The target was signal peptidase I.

Target sequence: MKNVYTGKAGPDAATDHGWLLGHFKPEDDLRHSAEVEIKWGVHRRGDRRAEWTTDDKRTALLVLISGRFVLEFPDGDVELAEQGDYVLWHQVDHSWRAEEESTVMTVRWPSVPGHKIVTPDGPEPAPRSPDPR

Starting minibinder sequence: MLTAREVRRYARELRRLGVRVEPRRRDGAWYLDAEVPYEEDYDWDVIIVRVRSVRSVRRLLAMLRRLRRQ

Predicted starting complex, target first:
Amino acid sequence: MKNVYTGKAGPDAATDHGWLLGHFKPEDDLRHSAEVEIKWGVHRRGDRRAEWTTDDKRTALLVLISGRFVLEFPDGDVELAEQGDYVLWHQVDHSWRAEEESTVMTVRWPSVPGHKIVTPDGPEPAPRSPDPR
Amino acid sequence: MLTAREVRRYARELRRLGVRVEPRRRDGAWYLDAEVPYEEDYDWDVIIVRVRSVRSVRRLLAMLRRLRRQ
């Protein structure tokens, strides 16, 4: 089909770290976008982030496809327990955990690589520091 | 510090490894912003690693080459 892409979220995500669409796709791919990114997350029971995402300037919408999934925020947790339950947040520190085997779809915008910048050299003019990791 | 010639050379090396990289200049000094896949606790993201010296670029290249062997 002309200007139409069709795919399967599980297989497509497995080949690209969960990503279905975003700035990291080739620029000639219909799935390339600088405006939005979409991630398909499949999580085992007990999967969780060890650290919080901080200083994130994006807006995110996370939709539960199946399972039981919790978004952790400074002001309280949001549990998603039925298909289609969702949470929307903007520039809020967050983390997550999967209470059961879960599948979630995350939509974030804009799709930009600079939401986190790591600077091994430190400030200028800096003496060189050992690489902390 | 990176020279203009070094920036062009290392950008080519990073691009050969599949890394999108943007040379940038600030206050007469060159640096490279490299888009690097990052995995943390069952999650993947793409972050910017900003390198301003030959040492940090070489460390980044070495790390990326190790990841490709997997």

Every structure and binding outcome described here came from computational prediction, and none was measured.

Round 1 tested p.Val49Glu in the binder's third strand, where the valine rested against the target's Pro120. The mutation was predicted to be tolerated but brought no gain, so the starting design remained the parent. The variant could not be placed reliably on the target, leaving it unclear how the new charge was accommodated.

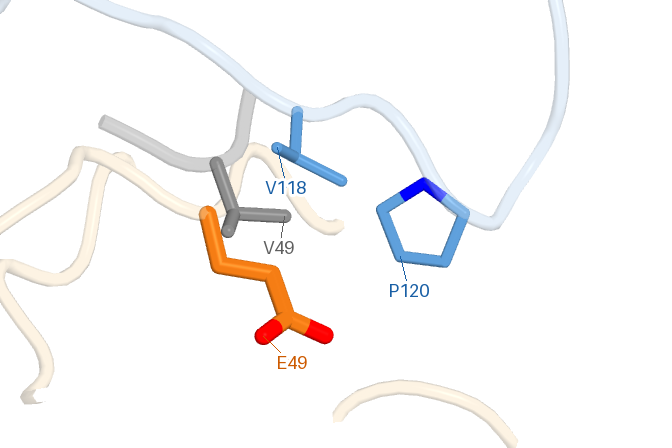
Binder mutation p.Val49Glu near target Val118 and Pro120, with the old side chain in gray, the new one in orange and target residues in blue. Here and below, any dashes link polar atoms that lie close in one sampled model; the description keeps to bonds found in a majority of the models.

Round 2 introduced p.Ile48Trp in the same strand. The isoleucine touched target Pro113, Gly114 and Ile117, while its backbone hydrogen-bonded to those of target Lys116 and Val118. The change was predicted to destabilize the complex and was dropped. No dependable binding mode emerged, but a bulky indole may have crowded the paired strands.

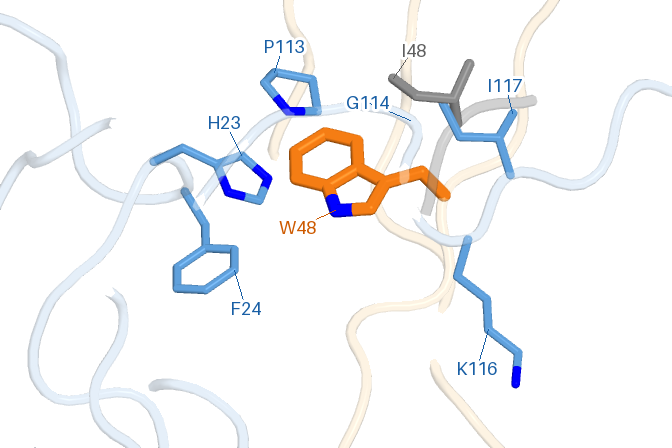
Binder p.Ile48Trp with target Pro113, Gly114, Lys116 and Ile117.

In round 3, p.Ser53Asn replaced a loop serine that hydrogen-bonded to target Asp121. This was predicted to be damaging, and serine stayed. The new contacts were uncertain. Asparagine can also donate hydrogen bonds, so a loss of polarity would not explain the result.

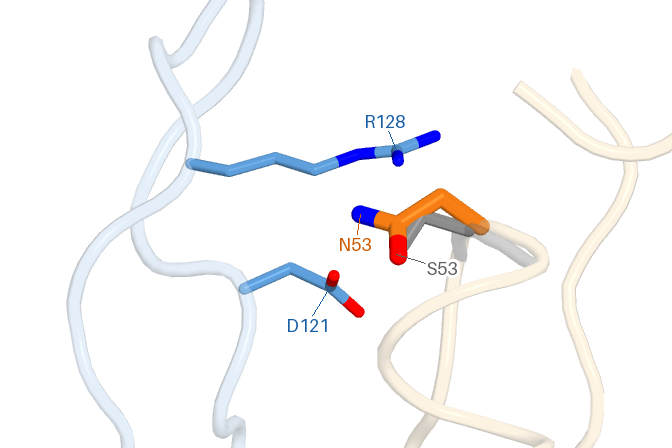
Binder p.Ser53Asn overlaid on the parent's pose, with target Asp121 and Arg128.

Round 4 tried p.Asp41Tyr in the loop preceding the third strand. The aspartate lay against target Arg49 and Ala50 and hydrogen-bonded to the Ala50 backbone. Tyrosine was predicted to destabilize the complex and was not kept. Its placement was unresolved, though a large ring might have been unable to reproduce that compact polar contact.

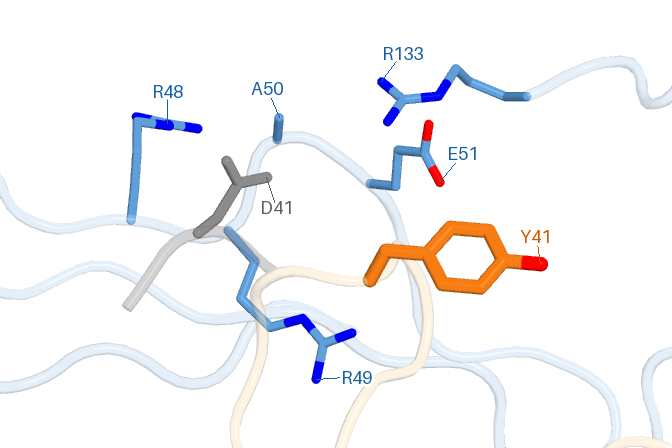
Binder p.Asp41Tyr overlaid on the parent's pose, near target Arg49, Ala50 and Glu51.

Round 5 made p.Arg52Trp. This loop arginine formed a salt bridge with target Glu124 and hydrogen bonds along target Asp121 to Pro123. The swap was predicted to be neutral, and the parent was retained. Tryptophan kept the backbone hydrogen bond to Asp121 and spread across target Thr119 and Asp121 to Pro125. Nearby, binder Val51 and Ser53 gained contacts, while binder Glu35 and Glu40 lost theirs with target Pro113 and Arg49, respectively. Broader packing may have offset the lost salt bridges.

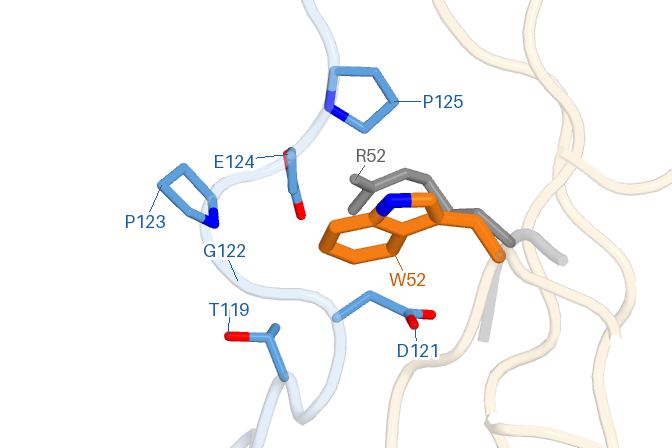
Binder p.Arg52Trp with target Thr119 and Asp121 through Pro125.

In round 6, p.Ile47Leu altered a third-strand residue that leaned on target Lys116. The mutation was predicted to be damaging and was discarded. There was no trustworthy arrangement to inspect, but isoleucine's β-branching generally suits strands, and leucine may have supported this one less well.

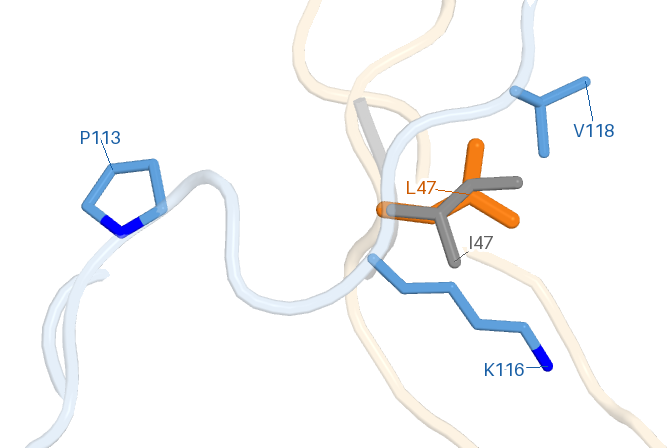
Binder p.Ile47Leu with target Pro113, Lys116 and Val118.

Round 7 tested p.Asp43Thr at a loop position that made salt bridges to target Lys39 and Arg49. It was predicted to destabilize the complex, so the parent stood. The variant's orientation was uncertain. This parent's pose plausibly relied on those charge pairs, which neutral threonine could not supply.

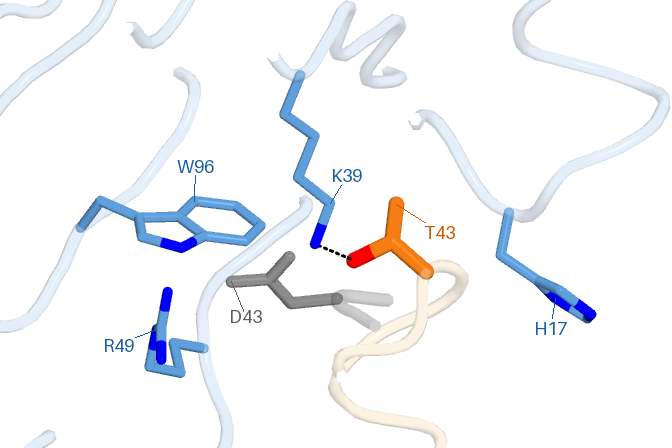
Binder p.Asp43Thr with target His17, Lys39, Arg49 and Trp96.

Round 8 brought p.Tyr42Pro to the same loop, where the tyrosine contacted target Asp47. Proline was predicted to stabilize the complex, and this variant became the parent. The binder shifted, setting the proline against target His17. Binder Ile48 reached target His115, and binder Arg50 gained a salt bridge to target Asp55 and a backbone hydrogen bond to target Thr119. Binder Arg20, Glu35 and Glu40 let go of target His23, Pro113 and Arg49, respectively. Proline restricts the backbone and may have shaped the loop for this different seating.

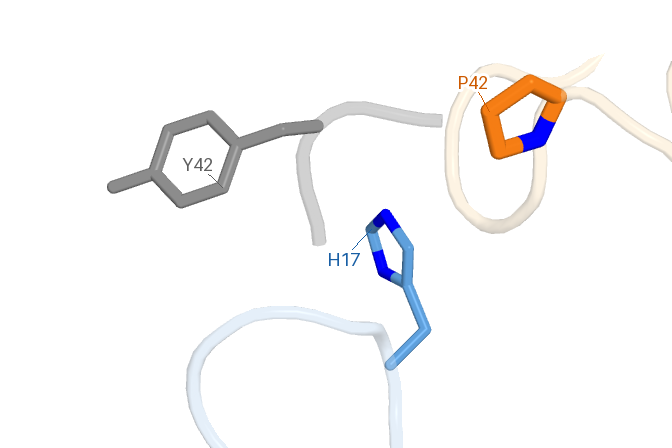
Binder p.Tyr42Pro beside target His17, with the previous binder overlaid on the new pose.

Round 9 tried p.Asp43Ala. In the shifted pose, the aspartate lay against target Phe24 and no longer made its salt bridges. Alanine was predicted to be advantageous and was carried forward. It touched both Trp19 and Phe24 of the target, binder Pro42 also reached Phe24, and binder Asp45 gained a backbone hydrogen bond with target Gly114. Removing an unpaired charge probably let the loop settle onto this aromatic patch, a different setting from the one in round 7.

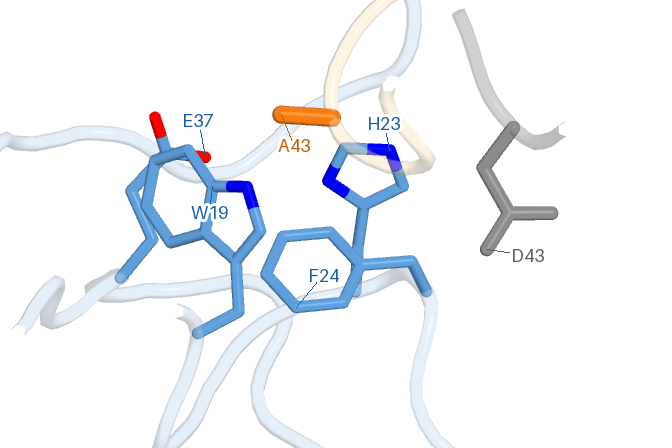
Binder p.Asp43Ala near target Trp19 and Phe24, with the previous binder overlaid on the new pose.

In round 10, p.Glu40His changed a loop residue whose backbone hydrogen-bonded to target His17. The mutation was predicted to stabilize the complex and joined the parent. Histidine kept the same bond. Elsewhere, binder Asp45 gained packing against target Gly114, and binder Ile47 lost contact with target Lys116. These small changes did not clearly explain the gain.

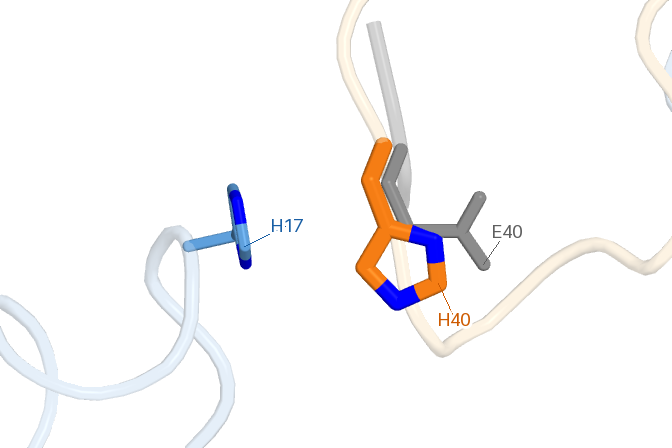
Binder p.Glu40His beside target His17.

Round 11 examined p.Ala43Asn, replacing the methyl group that sat against target Trp19 and Phe24. It was predicted to be tolerated, without displacing the parent. Asparagine preserved both contacts and added a hydrogen bond to target Glu37 and a backbone one to target His23. However, binder Arg26, Tyr38 and Asp45 each lost a polar interaction, so gains and losses may have cancelled.

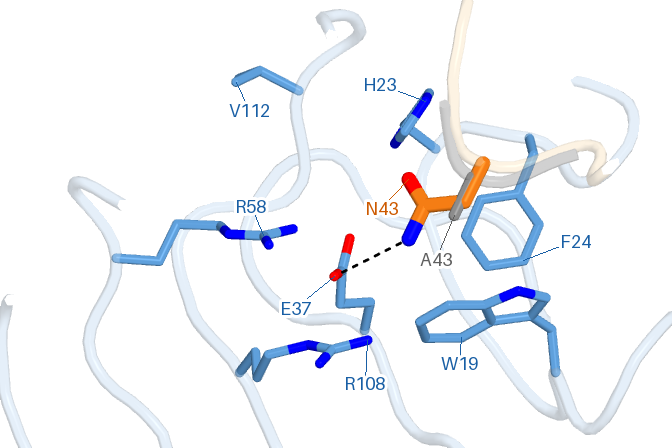
Binder p.Ala43Asn with target Trp19, His23, Phe24 and Glu37.

Round 12 made p.Pro42Tyr, restoring the starting residue where proline now touched target His17, Trp19 and Phe24. This was predicted to destabilize the complex severely, and proline was retained. No reliable docking was obtained. The loop, with its other mutations, may have come to depend on proline's compact shape and constrained backbone.

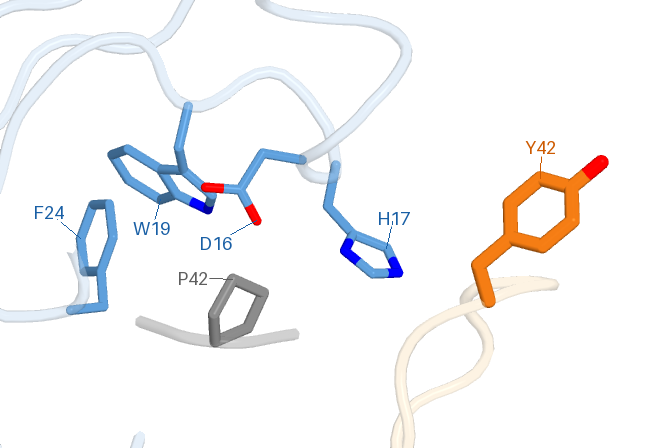
Binder p.Pro42Tyr overlaid on the parent's pose, with target His17, Trp19 and Phe24.

Round 13 tested p.Val46Asn in the third strand. The valine contacted target His115 and paired its backbone with that of target Lys116. Predicted stability was essentially unchanged, and valine stayed. Asparagine maintained both interactions, although binder Val49 slipped off target Pro120. Backbone pairing seemed to matter more here than a hydrophobic side chain.

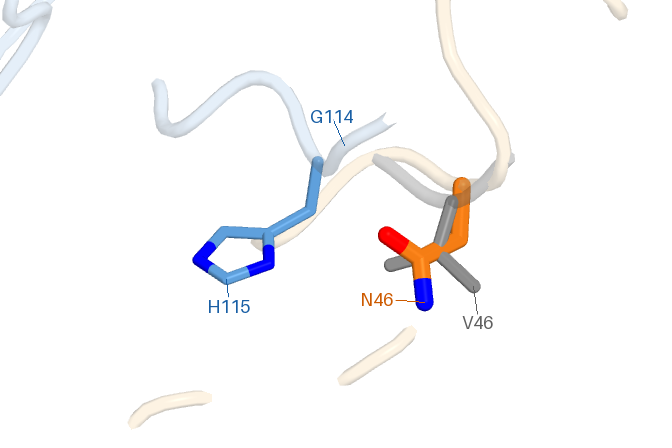
Binder p.Val46Asn with target Gly114 and His115.

In round 14, p.Ser53Tyr replaced the serine hydrogen-bonded to target Asp121. It was predicted to be tolerated but was not adopted. Tyrosine lay against Asp121 without the hydrogen bond, while binder Trp44 gained contact with target Gly114 and binder Val49 lost target Pro120. Packing by the ring may have compensated in a way that asparagine could not in the earlier parent.

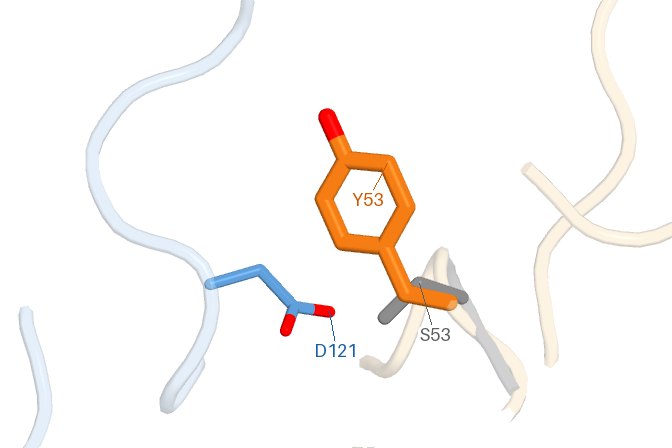
Binder p.Ser53Tyr beside target Asp121.

Round 15 introduced p.Pro42Arg at the loop position facing target His17, Trp19 and Phe24. The mutation was predicted to be highly damaging and was rejected. Its contacts could not be established, but a long, charged side chain probably offered neither proline's rigidity nor its close fit against the rings.

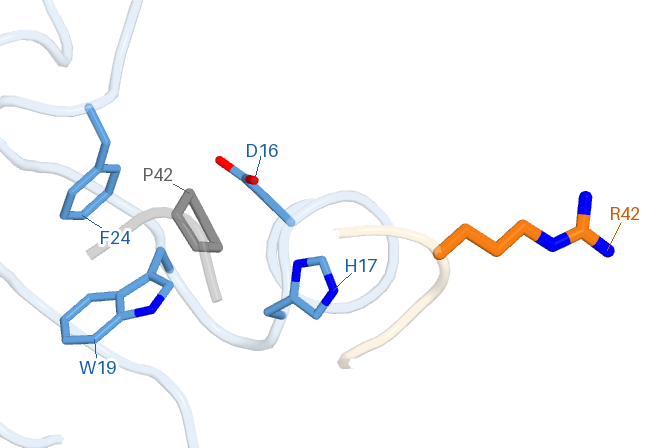
Binder p.Pro42Arg overlaid on the parent's pose, with target Asp16, His17, Trp19 and Phe24.

Round 16 tried p.Tyr38Arg, at a loop tyrosine that hydrogen-bonded to target Glu51. Arginine was predicted to be advantageous, and the variant became the parent. It formed a salt bridge with the same glutamate, and no other contacts changed. Adding charge complementarity to an existing polar contact was the likely benefit.

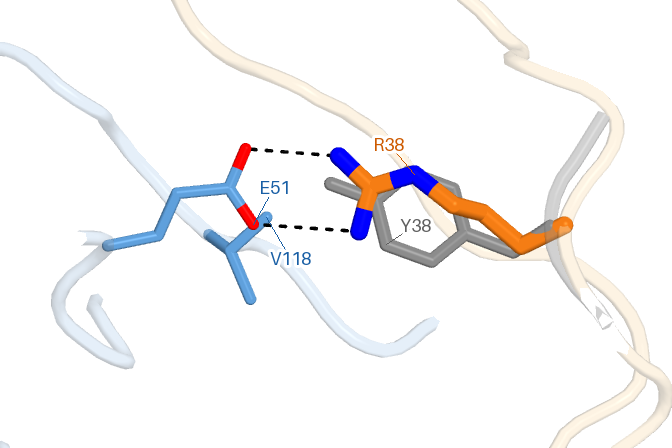
Binder p.Tyr38Arg with target Glu51 and Val118.

In round 17, p.Pro42Met put a flexible hydrophobic residue where proline met target His17, Trp19 and Phe24. It was predicted to destabilize the complex greatly, so the parent was kept. Methionine only grazed His17 and lost the other two rings. Together with tyrosine and arginine, this suggested that the position needed proline's geometry and that hydrophobicity alone was insufficient.

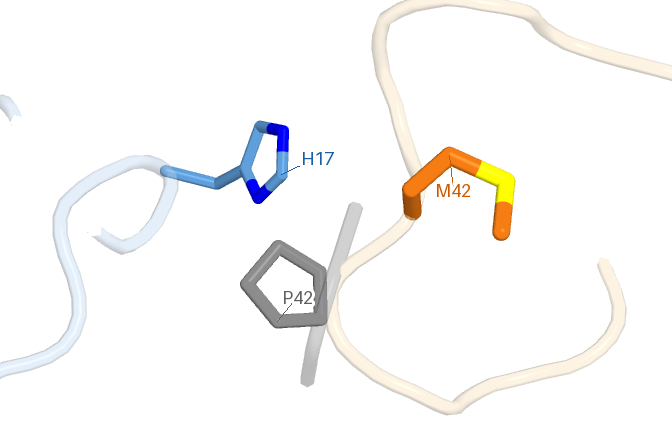
Binder p.Pro42Met near target His17, with the parent overlaid on the variant's pose.

Round 18 tested p.Val51Met at the end of the third strand, where valine rested on target Pro120. The change was predicted to be damaging and was set aside. Methionine lost that contact and merely brushed target Asp121. The short, branched valine probably fitted the proline ring better.

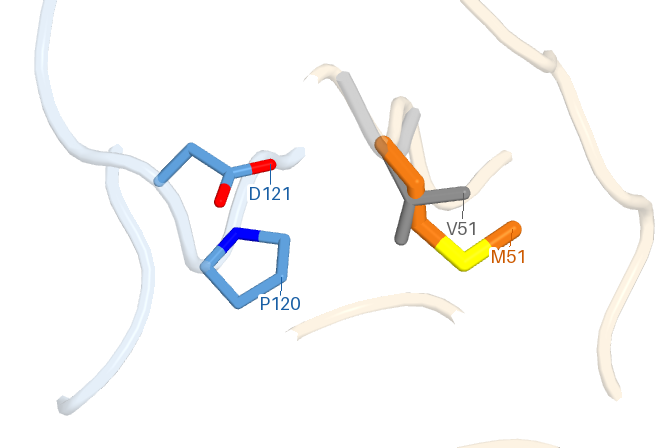
Binder p.Val51Met with target Pro120 and Asp121.

Round 19 made p.Asp45Tyr. This loop aspartate touched target Pro113 and Gly114, hydrogen-bonding to the Gly114 backbone through both its main chain and its side chain. Tyrosine was predicted to destabilize the complex, and aspartate stayed. The main-chain bond and Gly114 packing survived, but the side-chain bond and Pro113 contact disappeared, suggesting that the larger ring fitted this target loop poorly.

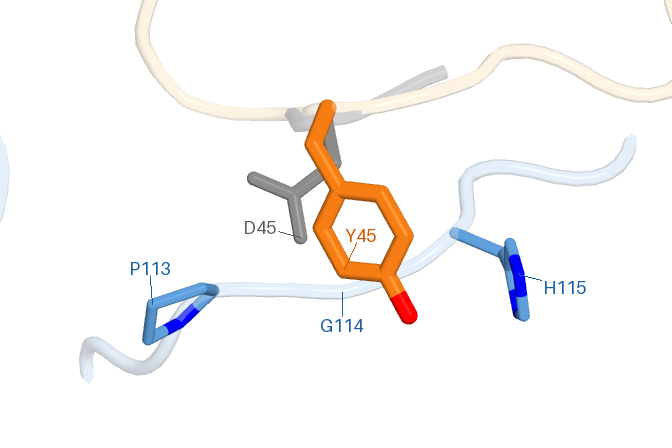
Binder p.Asp45Tyr with target Pro113, Gly114 and His115.

The best design overall combined p.Tyr38Arg, p.Glu40His, p.Tyr42Pro and p.Asp43Ala. It was predicted to form a far more stable complex than the starting design, and its interface was modelled with confidence.

Final sequence: MLTAREVRRYARELRRLGVRVEPRRRDGAWYLDAEVPREHDPAWDVIIVRVRSVRSVRRLLAMLRRLRRQ

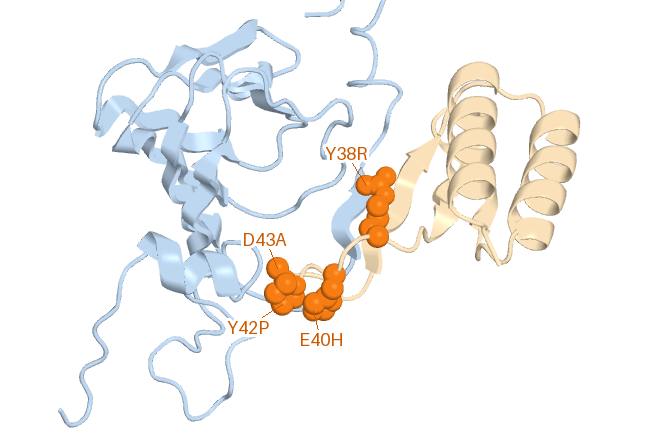
The whole final complex, with the target in pale blue, the binder in pale orange and side chains that differ from the start as orange spheres.

Against this target, the predictions favored a binder strand paired with target Lys116 and Val118. On the binder, that meant branched hydrophobic residues at Ile48 and Val51, with a compact polar Asp45 leading into the strand. They also favored a rigid Pro42 and a small, uncharged residue at binder position 43 against target Trp19 and Phe24. Histidine was preferred to glutamate at binder position 40, for unclear reasons. Binder Arg38, Arg50 and Arg52 complemented target Glu51, Asp55 and Glu124, respectively, while binder Ser53 and Ser56 hydrogen-bonded to target Asp121.

Binder positions 46, 49 and 52 each tolerated the one substitution tried. The predictions argued most strongly against replacing Pro42, and also against bulky aromatics at binder positions 45 and 48 and methionine at 51. In the starting pose, they likewise disfavored tyrosine at 41, threonine at 43, leucine at 47 and asparagine at 53.